Designing a nanobody against an Apibacter leucine-rich repeat protein

The target was a leucine-rich repeat protein from an unclassified Apibacter, possibly a single domain of it: TPFNGNVILPPNLKEIPNLMFSQFTGSVTLPAALETIEHKAFLLAKIDKLDFSSTPNLNTIKDRAFEALEITSNNNTLDFSKNLKLTSFIPN

The starting nanobody, numbered sequentially rather than by an antibody scheme, was: QVQLVESGGGLVRTGGSLRLSCAASGSISSDHLMKWYRQAPGLQREWIATINSEGIAVYASSVEGRFTGSRENEETVYLYLNNLEPEDTAVYYCEVLDGDTDRLYWGQGTQVTVSS

Backbone model:
Amino acid sequence: TPFNGNVILPPNLKEIPNLMFSQFTGSVTLPAALETIEHKAFLLAKIDKLDFSSTPNLNTIKDRAFEALEITSNNNTLDFSKNLKLTSFIPN
Amino acid sequence: QVQLVESGGGLVRTGGSLRLSCAASGSISSDHLMKWYRQAPGLQREWIATINSEGIAVYASSVEGRFTGSRENEETVYLYLNNLEPEDTAVYYCEVLDGDTDRLYWGQGTQVTVSS
Repeated sequence: TPFNGNVILPPNLKEIPNLMFSQFTGSVTLPAALETIEHKAFLLAKIDKLDFSSTPNLNTIKDRAFEALEITSNNNTLDFSKNLKLTSFIPN
Repeated sequence: QVQLVESGGGLVRTGGSLRLSCAASGSISSDHLMKWYRQAPGLQREWIATINSEGIAVYASSVEGRFTGSRENEETVYLYLNNLEPEDTAVYYCEVLDGDTDRLYWGQGTQVTVSS
């Protein structure tokens, strides 16, 4: 069911847990301390923007984390150019 | 099949508090999300909180600091509504996302009315 939501995650949170934003629609401000995005964390989500430039400690993305994710503000793309610690990306 | 029952709604004065509960029954996976939404008359349904299977909760900015979600057990979550304002008047809905099937289930809602 369509709706809008706006979430600002605590800046010291180090992980986006399993499923947490699965099928979520809205805005998510990522924690600055983020290290891990867990299994199916954004599965089928519809996010207006998802900014990884402010999460320099991100190092792990688990399987299916962005499967079927729709990003409206960035031509449906994710930009990890600032995520220099990203060493583990488990494809779906 | 999963059935959801919300309860705890009612009429309260501005500044008051309520505790809503959402209880799931039926065949629910251990890896699921329980989400809270609300819908005021004439408005779109608004997501307000998610509580995962481990009890970790996230909140919409509109309610952060006033509402607190907690997990009682695998089948039941609560939403504590504090410092209520008339703008919080809405039907509050529970939704379950089953982590194994990715299916969504909805409750029928519980009315919260905040008087001035």

All the structures and outcomes described here were computational predictions, not experimental measurements.

The first trial made T50N+I56Y in the binder's CDR2, and the modelled interface improved. T50 had only grazed the target's M20, whereas N50 hydrogen bonded to its backbone. I56 had packed against M20, and the longer Y56 instead lay against the target's P17 and hydrogen bonded to E15. The binder's N52 also gained a bond to the backbone of N18. An amide suits exposed backbone and a ring suits proline, so either change could have helped. Both were carried into the current lead.

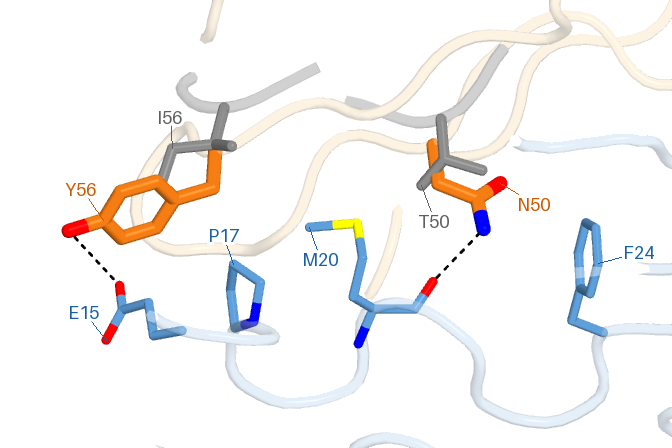
T50N+I56Y is shown near the target's E15, P17, M20 and F24, with old side chains in gray, new ones in orange and target residues in blue. Throughout, dashed lines are the polar contacts of just the one model drawn; the discussion ignores those that don't recur across predictions.

Trial 2, N52G+D100F, ranked about level with the current lead and was not kept. Glycine gave up N52's bond to the target's N18 backbone and most of its contact with M20, while CDR3 position 100 hardly reached the target's K40 with either side chain. The binder's Y56 lost its bond to E15, but new packing by W47, Y56 and V58 may have compensated.

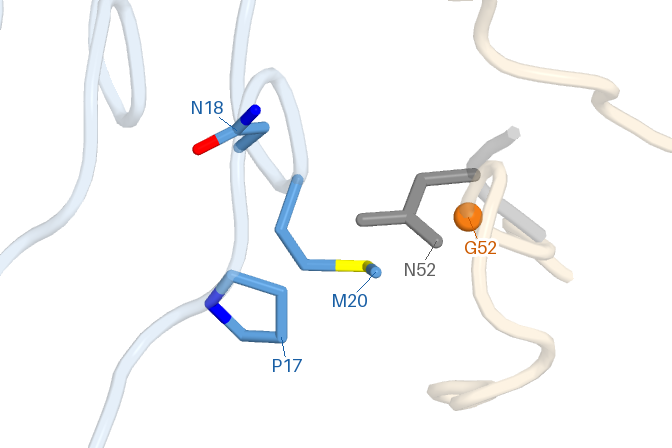
N52G is shown with the target's P17, N18 and M20.

In trial 3, D31E in CDR1 made no real difference to the ranking. The longer glutamate kept the hydrogen bond to the target's N18, packed against N18 and L19, and formed a salt bridge with K40. These extra contacts brought no predicted benefit, perhaps because an exposed charge pair competes with water, and D31 stayed.

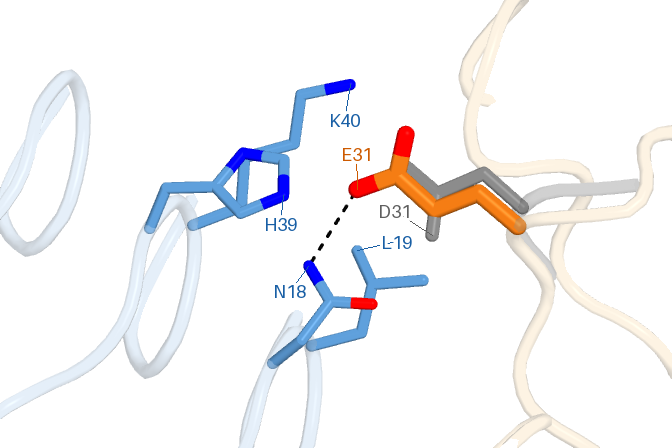
D31E is shown beside the target's N18, L19, H39 and K40.

Trial 4 introduced L33Y+N50I, which the calculation strongly disfavored. In the current lead, L33 in CDR1 packed against the target's L19 and M20, and N50 bonded to the M20 backbone. The variant could not be placed reliably on the target, so it had no new contacts to read. Tyrosine may have been too bulky, and isoleucine has no side-chain hydrogen bonding group, but the two effects could not be separated.

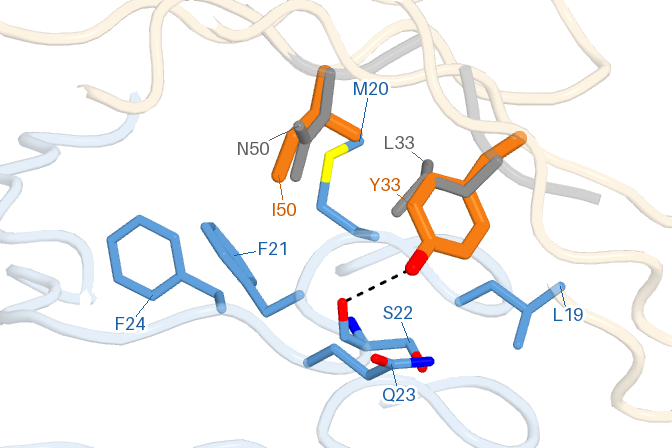
The sites of L33Y+N50I are shown with the target's L19 through F24.

With G99Y+D102L in CDR3, trial 5 ranked far lower. Both original residues had made backbone hydrogen bonds, G99 to the target's K40 and D102 to Q23. No trustworthy arrangement of the complex emerged here either. Replacing glycine with a large ring could have disturbed the loop, although the leucine might also have been responsible.

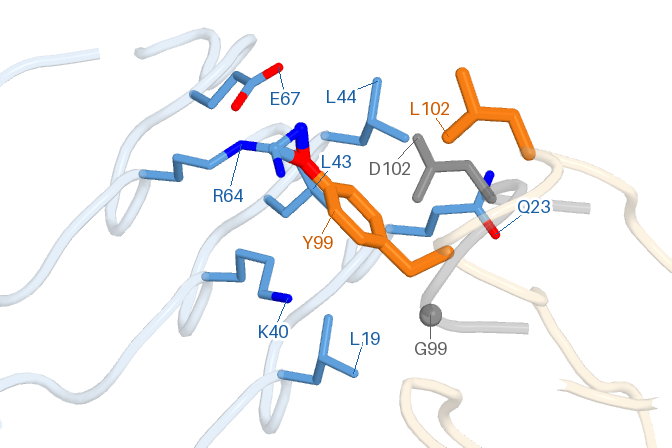
The sites of G99Y+D102L are shown among the target's L19, Q23, K40, L43 and R64.

Trial 6 made the single CDR3 change L97E, and the design ranked higher. Leucine had simply rested against the target's S22. Glutamate packed against both S22 and Q23 and hydrogen bonded to them as well. The likely lesson was that a hydroxyl and an amide were better served by a polar partner than by a hydrocarbon. E97 joined the current lead.

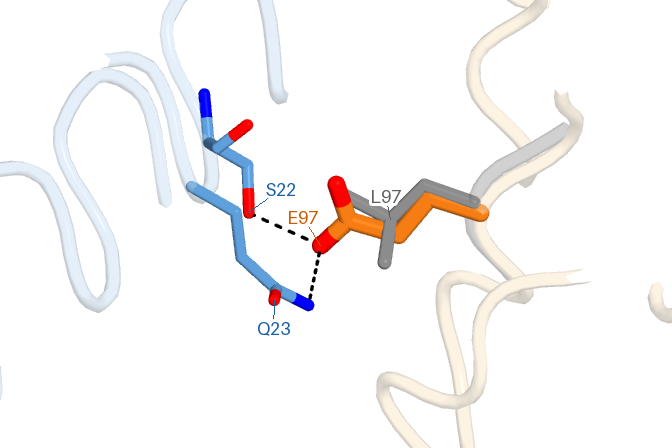
L97E is shown next to the target's S22 and Q23.

In trial 7, L33Q+Y56K made the modelled interface deteriorate sharply. Q33 bonded to the backbone of the target's N18 and L19 and still touched L19, but it lost leucine's packing on M20. K56 traded the contact with P17 for a salt bridge to E15. Farther away, the binder's framework residue S61 lost its bonds to the target's N6. The new polar contacts apparently could not make up for these losses.

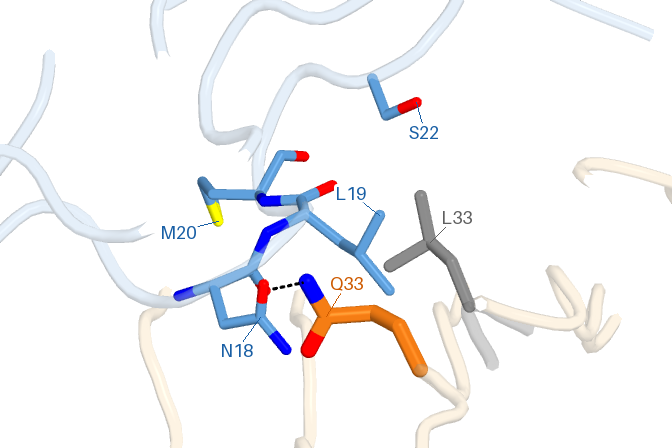
L33Q is shown with the target's N18, L19, M20 and S22.

Trial 8, A57W+Y59L in CDR2, left the ranking essentially unchanged and was set aside. Before and after, position 57 only brushed the target's M20, and position 59 only brushed N6 and V7. The binder's W106 picked up a contact with F3. Such substantial changes of size probably mattered little because both side chains lay at the margin of the interface.

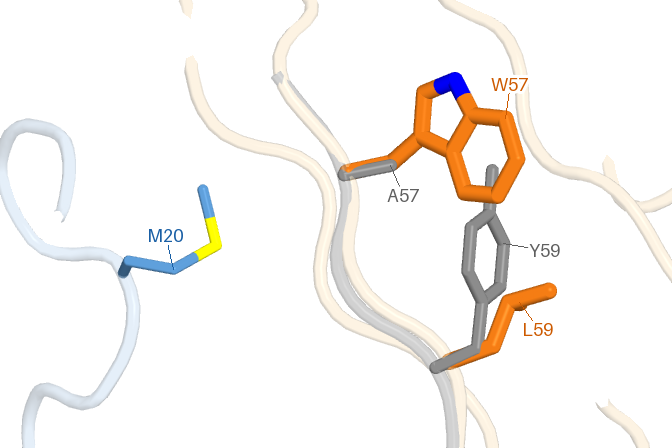
A57W+Y59L is shown with the target's M20.

Trial 9 combined D31Y+V58L and ranked lower. D31, which by then had both a hydrogen bond to the target's N18 and a salt bridge to K40, became a ring that only packed on N18 and L19. In CDR2, L58 added the target's L9 to valine's contacts with M20 and F21. Despite some gains elsewhere, the binder's L33 came off M20 and S61 lost its backbone bond to N6, suggesting that the bulkier pair unsettled the existing fit.

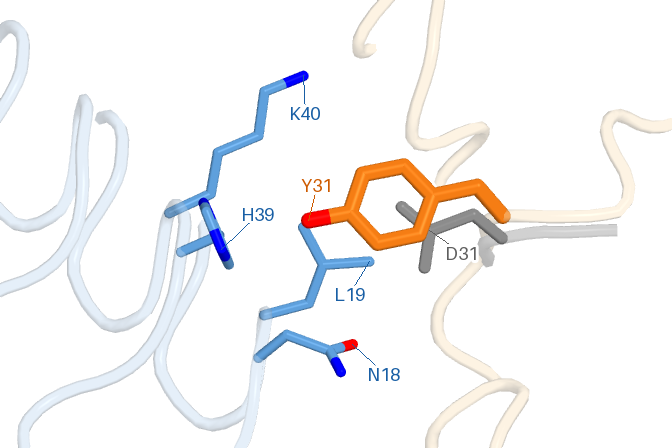
D31Y is shown near the target's N18, L19, H39 and K40.

The calculation disfavored H32E+N52T in trial 10. CDR1 position 32 scarcely met the target's L19 in either form. T52 preserved the packing on M20 but lost asparagine's bond to the N18 backbone, and the binder also lost the D31 salt bridge and an S61 hydrogen bond. Since glycine at 52 had been tolerated in trial 2, the missing N18 bond alone was an incomplete explanation.

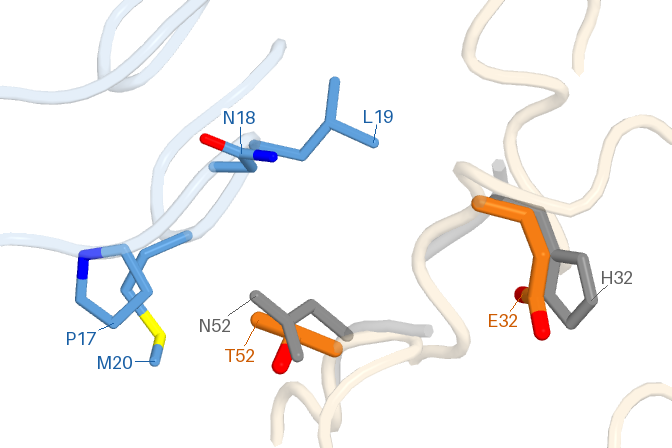
H32E+N52T is shown with the target's P17, N18, L19 and M20.

Trial 11 brought D102H+L104N to CDR3, and the modelled interface improved. H102 kept the backbone bond to the target's Q23 and packed against K40 and L43, replacing aspartate's contact with L44 and salt bridge to R64. N104 hydrogen bonded to Q23, where leucine had only packed. The gain came even though the binder's D31 also lost its salt bridge and E97 its packing on S22. Another polar partner for Q23 echoed trial 6, but neither change was tested alone. Both entered the current lead.

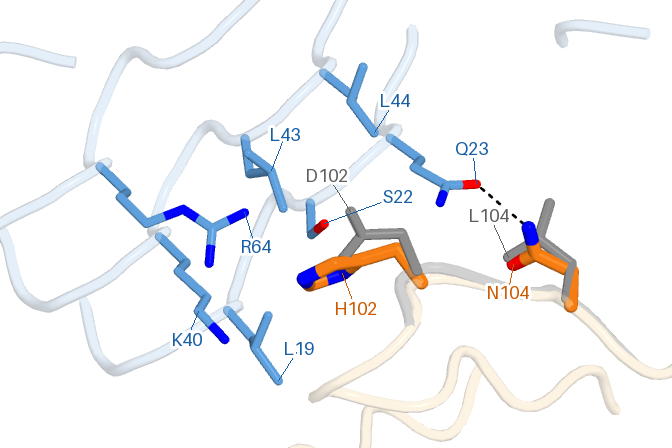
D102H+L104N is shown among the target's S22, Q23, K40, L43, L44 and R64.

Trial 12, L33G+Y56F, ranked much lower. Without a side chain, position 33 left the target's M20 and barely reached L19, while F56 retained tyrosine's contact with P17 and added L13. The binder shifted on the target, and its K35 and N52 lost their bonds to the backbone of S22 and N18. Removing the leucine seemed the likelier cause, as phenylalanine preserved the packing at 56.

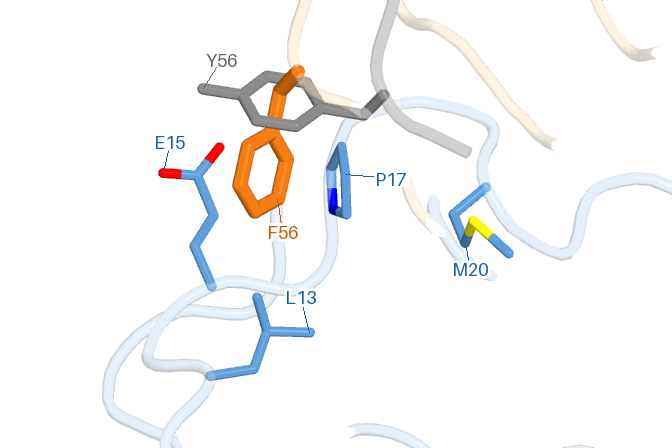
Y56F is shown beside the target's L13, E15, P17 and M20.

In trial 13, L33P alone was heavily disfavored. Proline still packed on the target's L19 but no longer on M20, and the binder's D31, N52 and G99 lost their hydrogen bonds to N18 and K40. This isolated position 33 as sensitive. Taken with the earlier substitutions, it suggested that leucine had the shape and nonpolar character to cover L19 and M20 together, though proline may also have distorted the backbone.

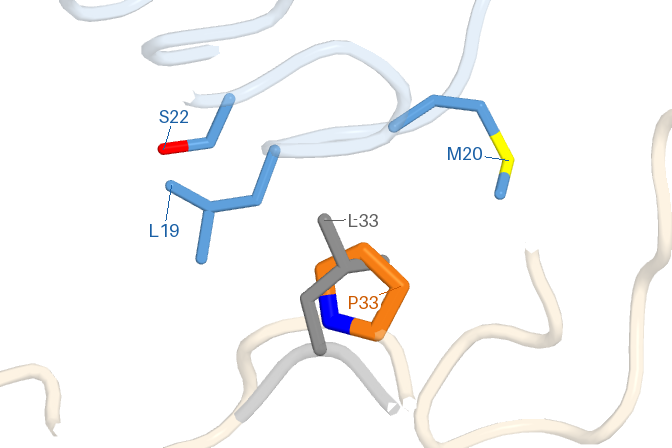
L33P is shown with the target's L19, M20 and S22.

Y56L+Y59L, in trial 14, ranked neither higher nor lower to any clear degree, and the current lead stood. L56 packed on the target's P17 as tyrosine had, and position 59 remained at the fringe of N6 and V7. The binder's S61 and W106 gained packing on I8 and F3. Covering P17 evidently did not require an aromatic ring.

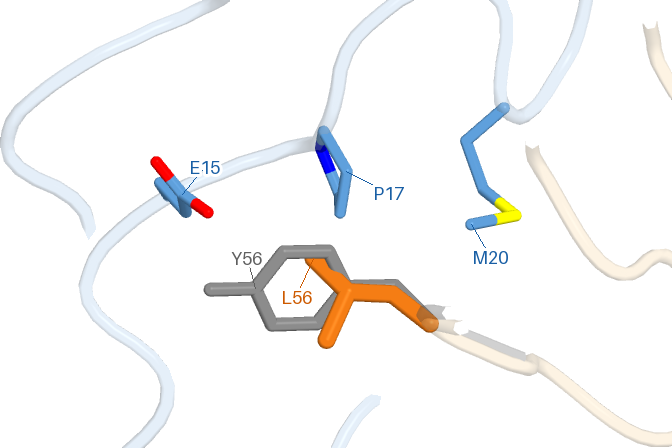
Y56L is shown near the target's E15, P17 and M20.

The modelled interface deteriorated badly with N52H+G99S in trial 15. H52 kept the bond to the target's N18 backbone but packed on P17 instead of M20. S99 kept the backbone bond to K40 and added contact with L19. Elsewhere, the binder's V58 lost F21, S61 lost a bond to N6, and H102 lost its bond to Q23. Either larger side chain may have nudged the binder out of place.

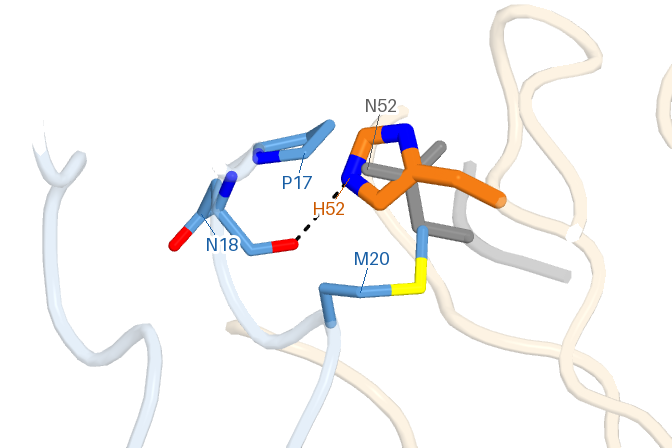
N52H is shown with the target's P17, N18 and M20.

Trial 16 made N52L+Y56W and ranked far below the current lead. L52 packed on the target's P17 and M20 but could not supply asparagine's bond to N18, and W56 moved from P17 to L13. The binder's V58 again lost F21, and S61 let go of N6. Crowding around P17 was a plausible cause, though it could not be assigned to one change.

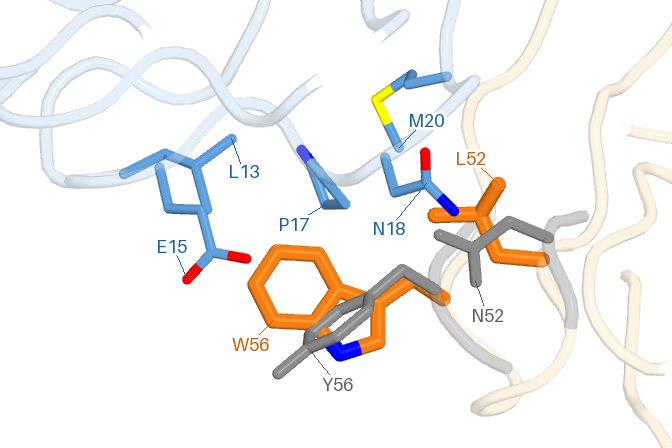
N52L+Y56W is shown among the target's L13, E15, P17, N18 and M20.

In trial 17, the calculation strongly disfavored N50L. Leucine packed against the target's F3 and M20, but the bond to the M20 backbone was gone. The binder shifted, with K35 losing its bond to the S22 backbone and W47 coming off V7 and F24. Leucine is close to asparagine in size, so the result pointed to the amide's hydrogen bonding, consistent with trials 1 and 4.

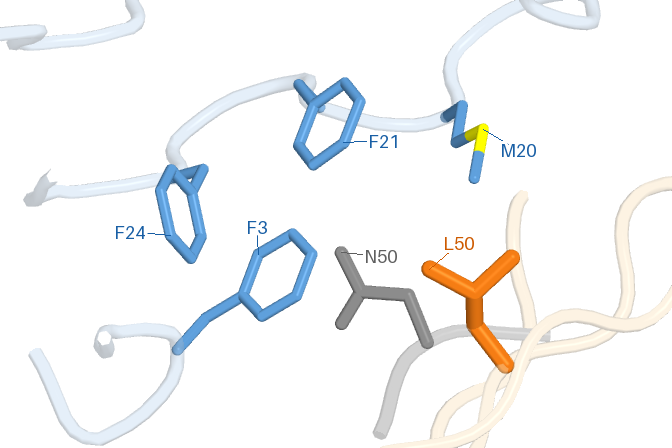
N50L is shown with the target's F3, M20, F21 and F24.

The best design was therefore the lead from trial 11, carrying T50N+I56Y+L97E+D102H+L104N. It ranked far higher than the starting nanobody, and its interface was predicted with confidence.

Its sequence was: QVQLVESGGGLVRTGGSLRLSCAASGSISSDHLMKWYRQAPGLQREWIANINSEGYAVYASSVEGRFTGSRENEETVYLYLNNLEPEDTAVYYCEVEDGDTHRNYWGQGTQVTVSS

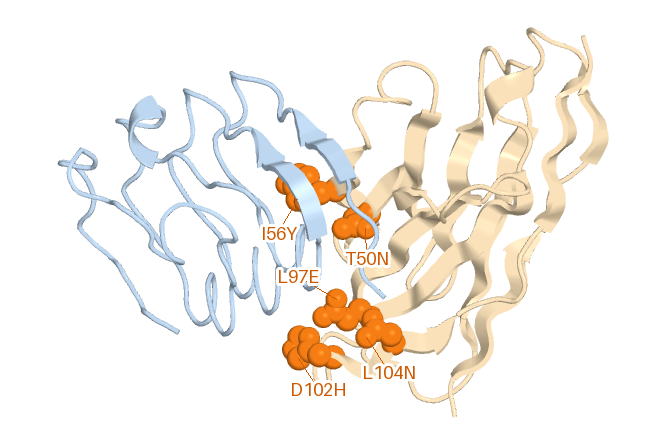
The final complex is shown with the target in pale blue, the binder in pale orange and the side chains that differ from the start as orange spheres.

Overall, the predictions favored a binder that met the target's stretch from P17 to F24 with both snug packing and hydrogen bonds. The clearest preferences were for leucine at binder position 33, covering L19 and M20, asparagine at 50, bonding to the M20 backbone, and glutamate at 97, engaging S22 and Q23. Histidine at 102 and asparagine at 104 were favored as a pair around Q23, K40 and L43. Position 56 accepted tyrosine or leucine against P17, position 52 did best with asparagine or glycine, and position 99 with glycine, although that evidence came from paired changes. Behind these, the binder's Y37, W47 and V58 covered the target's nonpolar F3, V7, L9, F21 and F24, while K35 held the S22 backbone and S61 held N6.

The calculations argued against replacing L33 or putting a hydrocarbon side chain at 50, and more tentatively against added bulk at 52 or 99. Changes at the marginal positions 57, 59 and 100 offered no evident gain, and extra salt bridges were no reliable guide to a better predicted interface.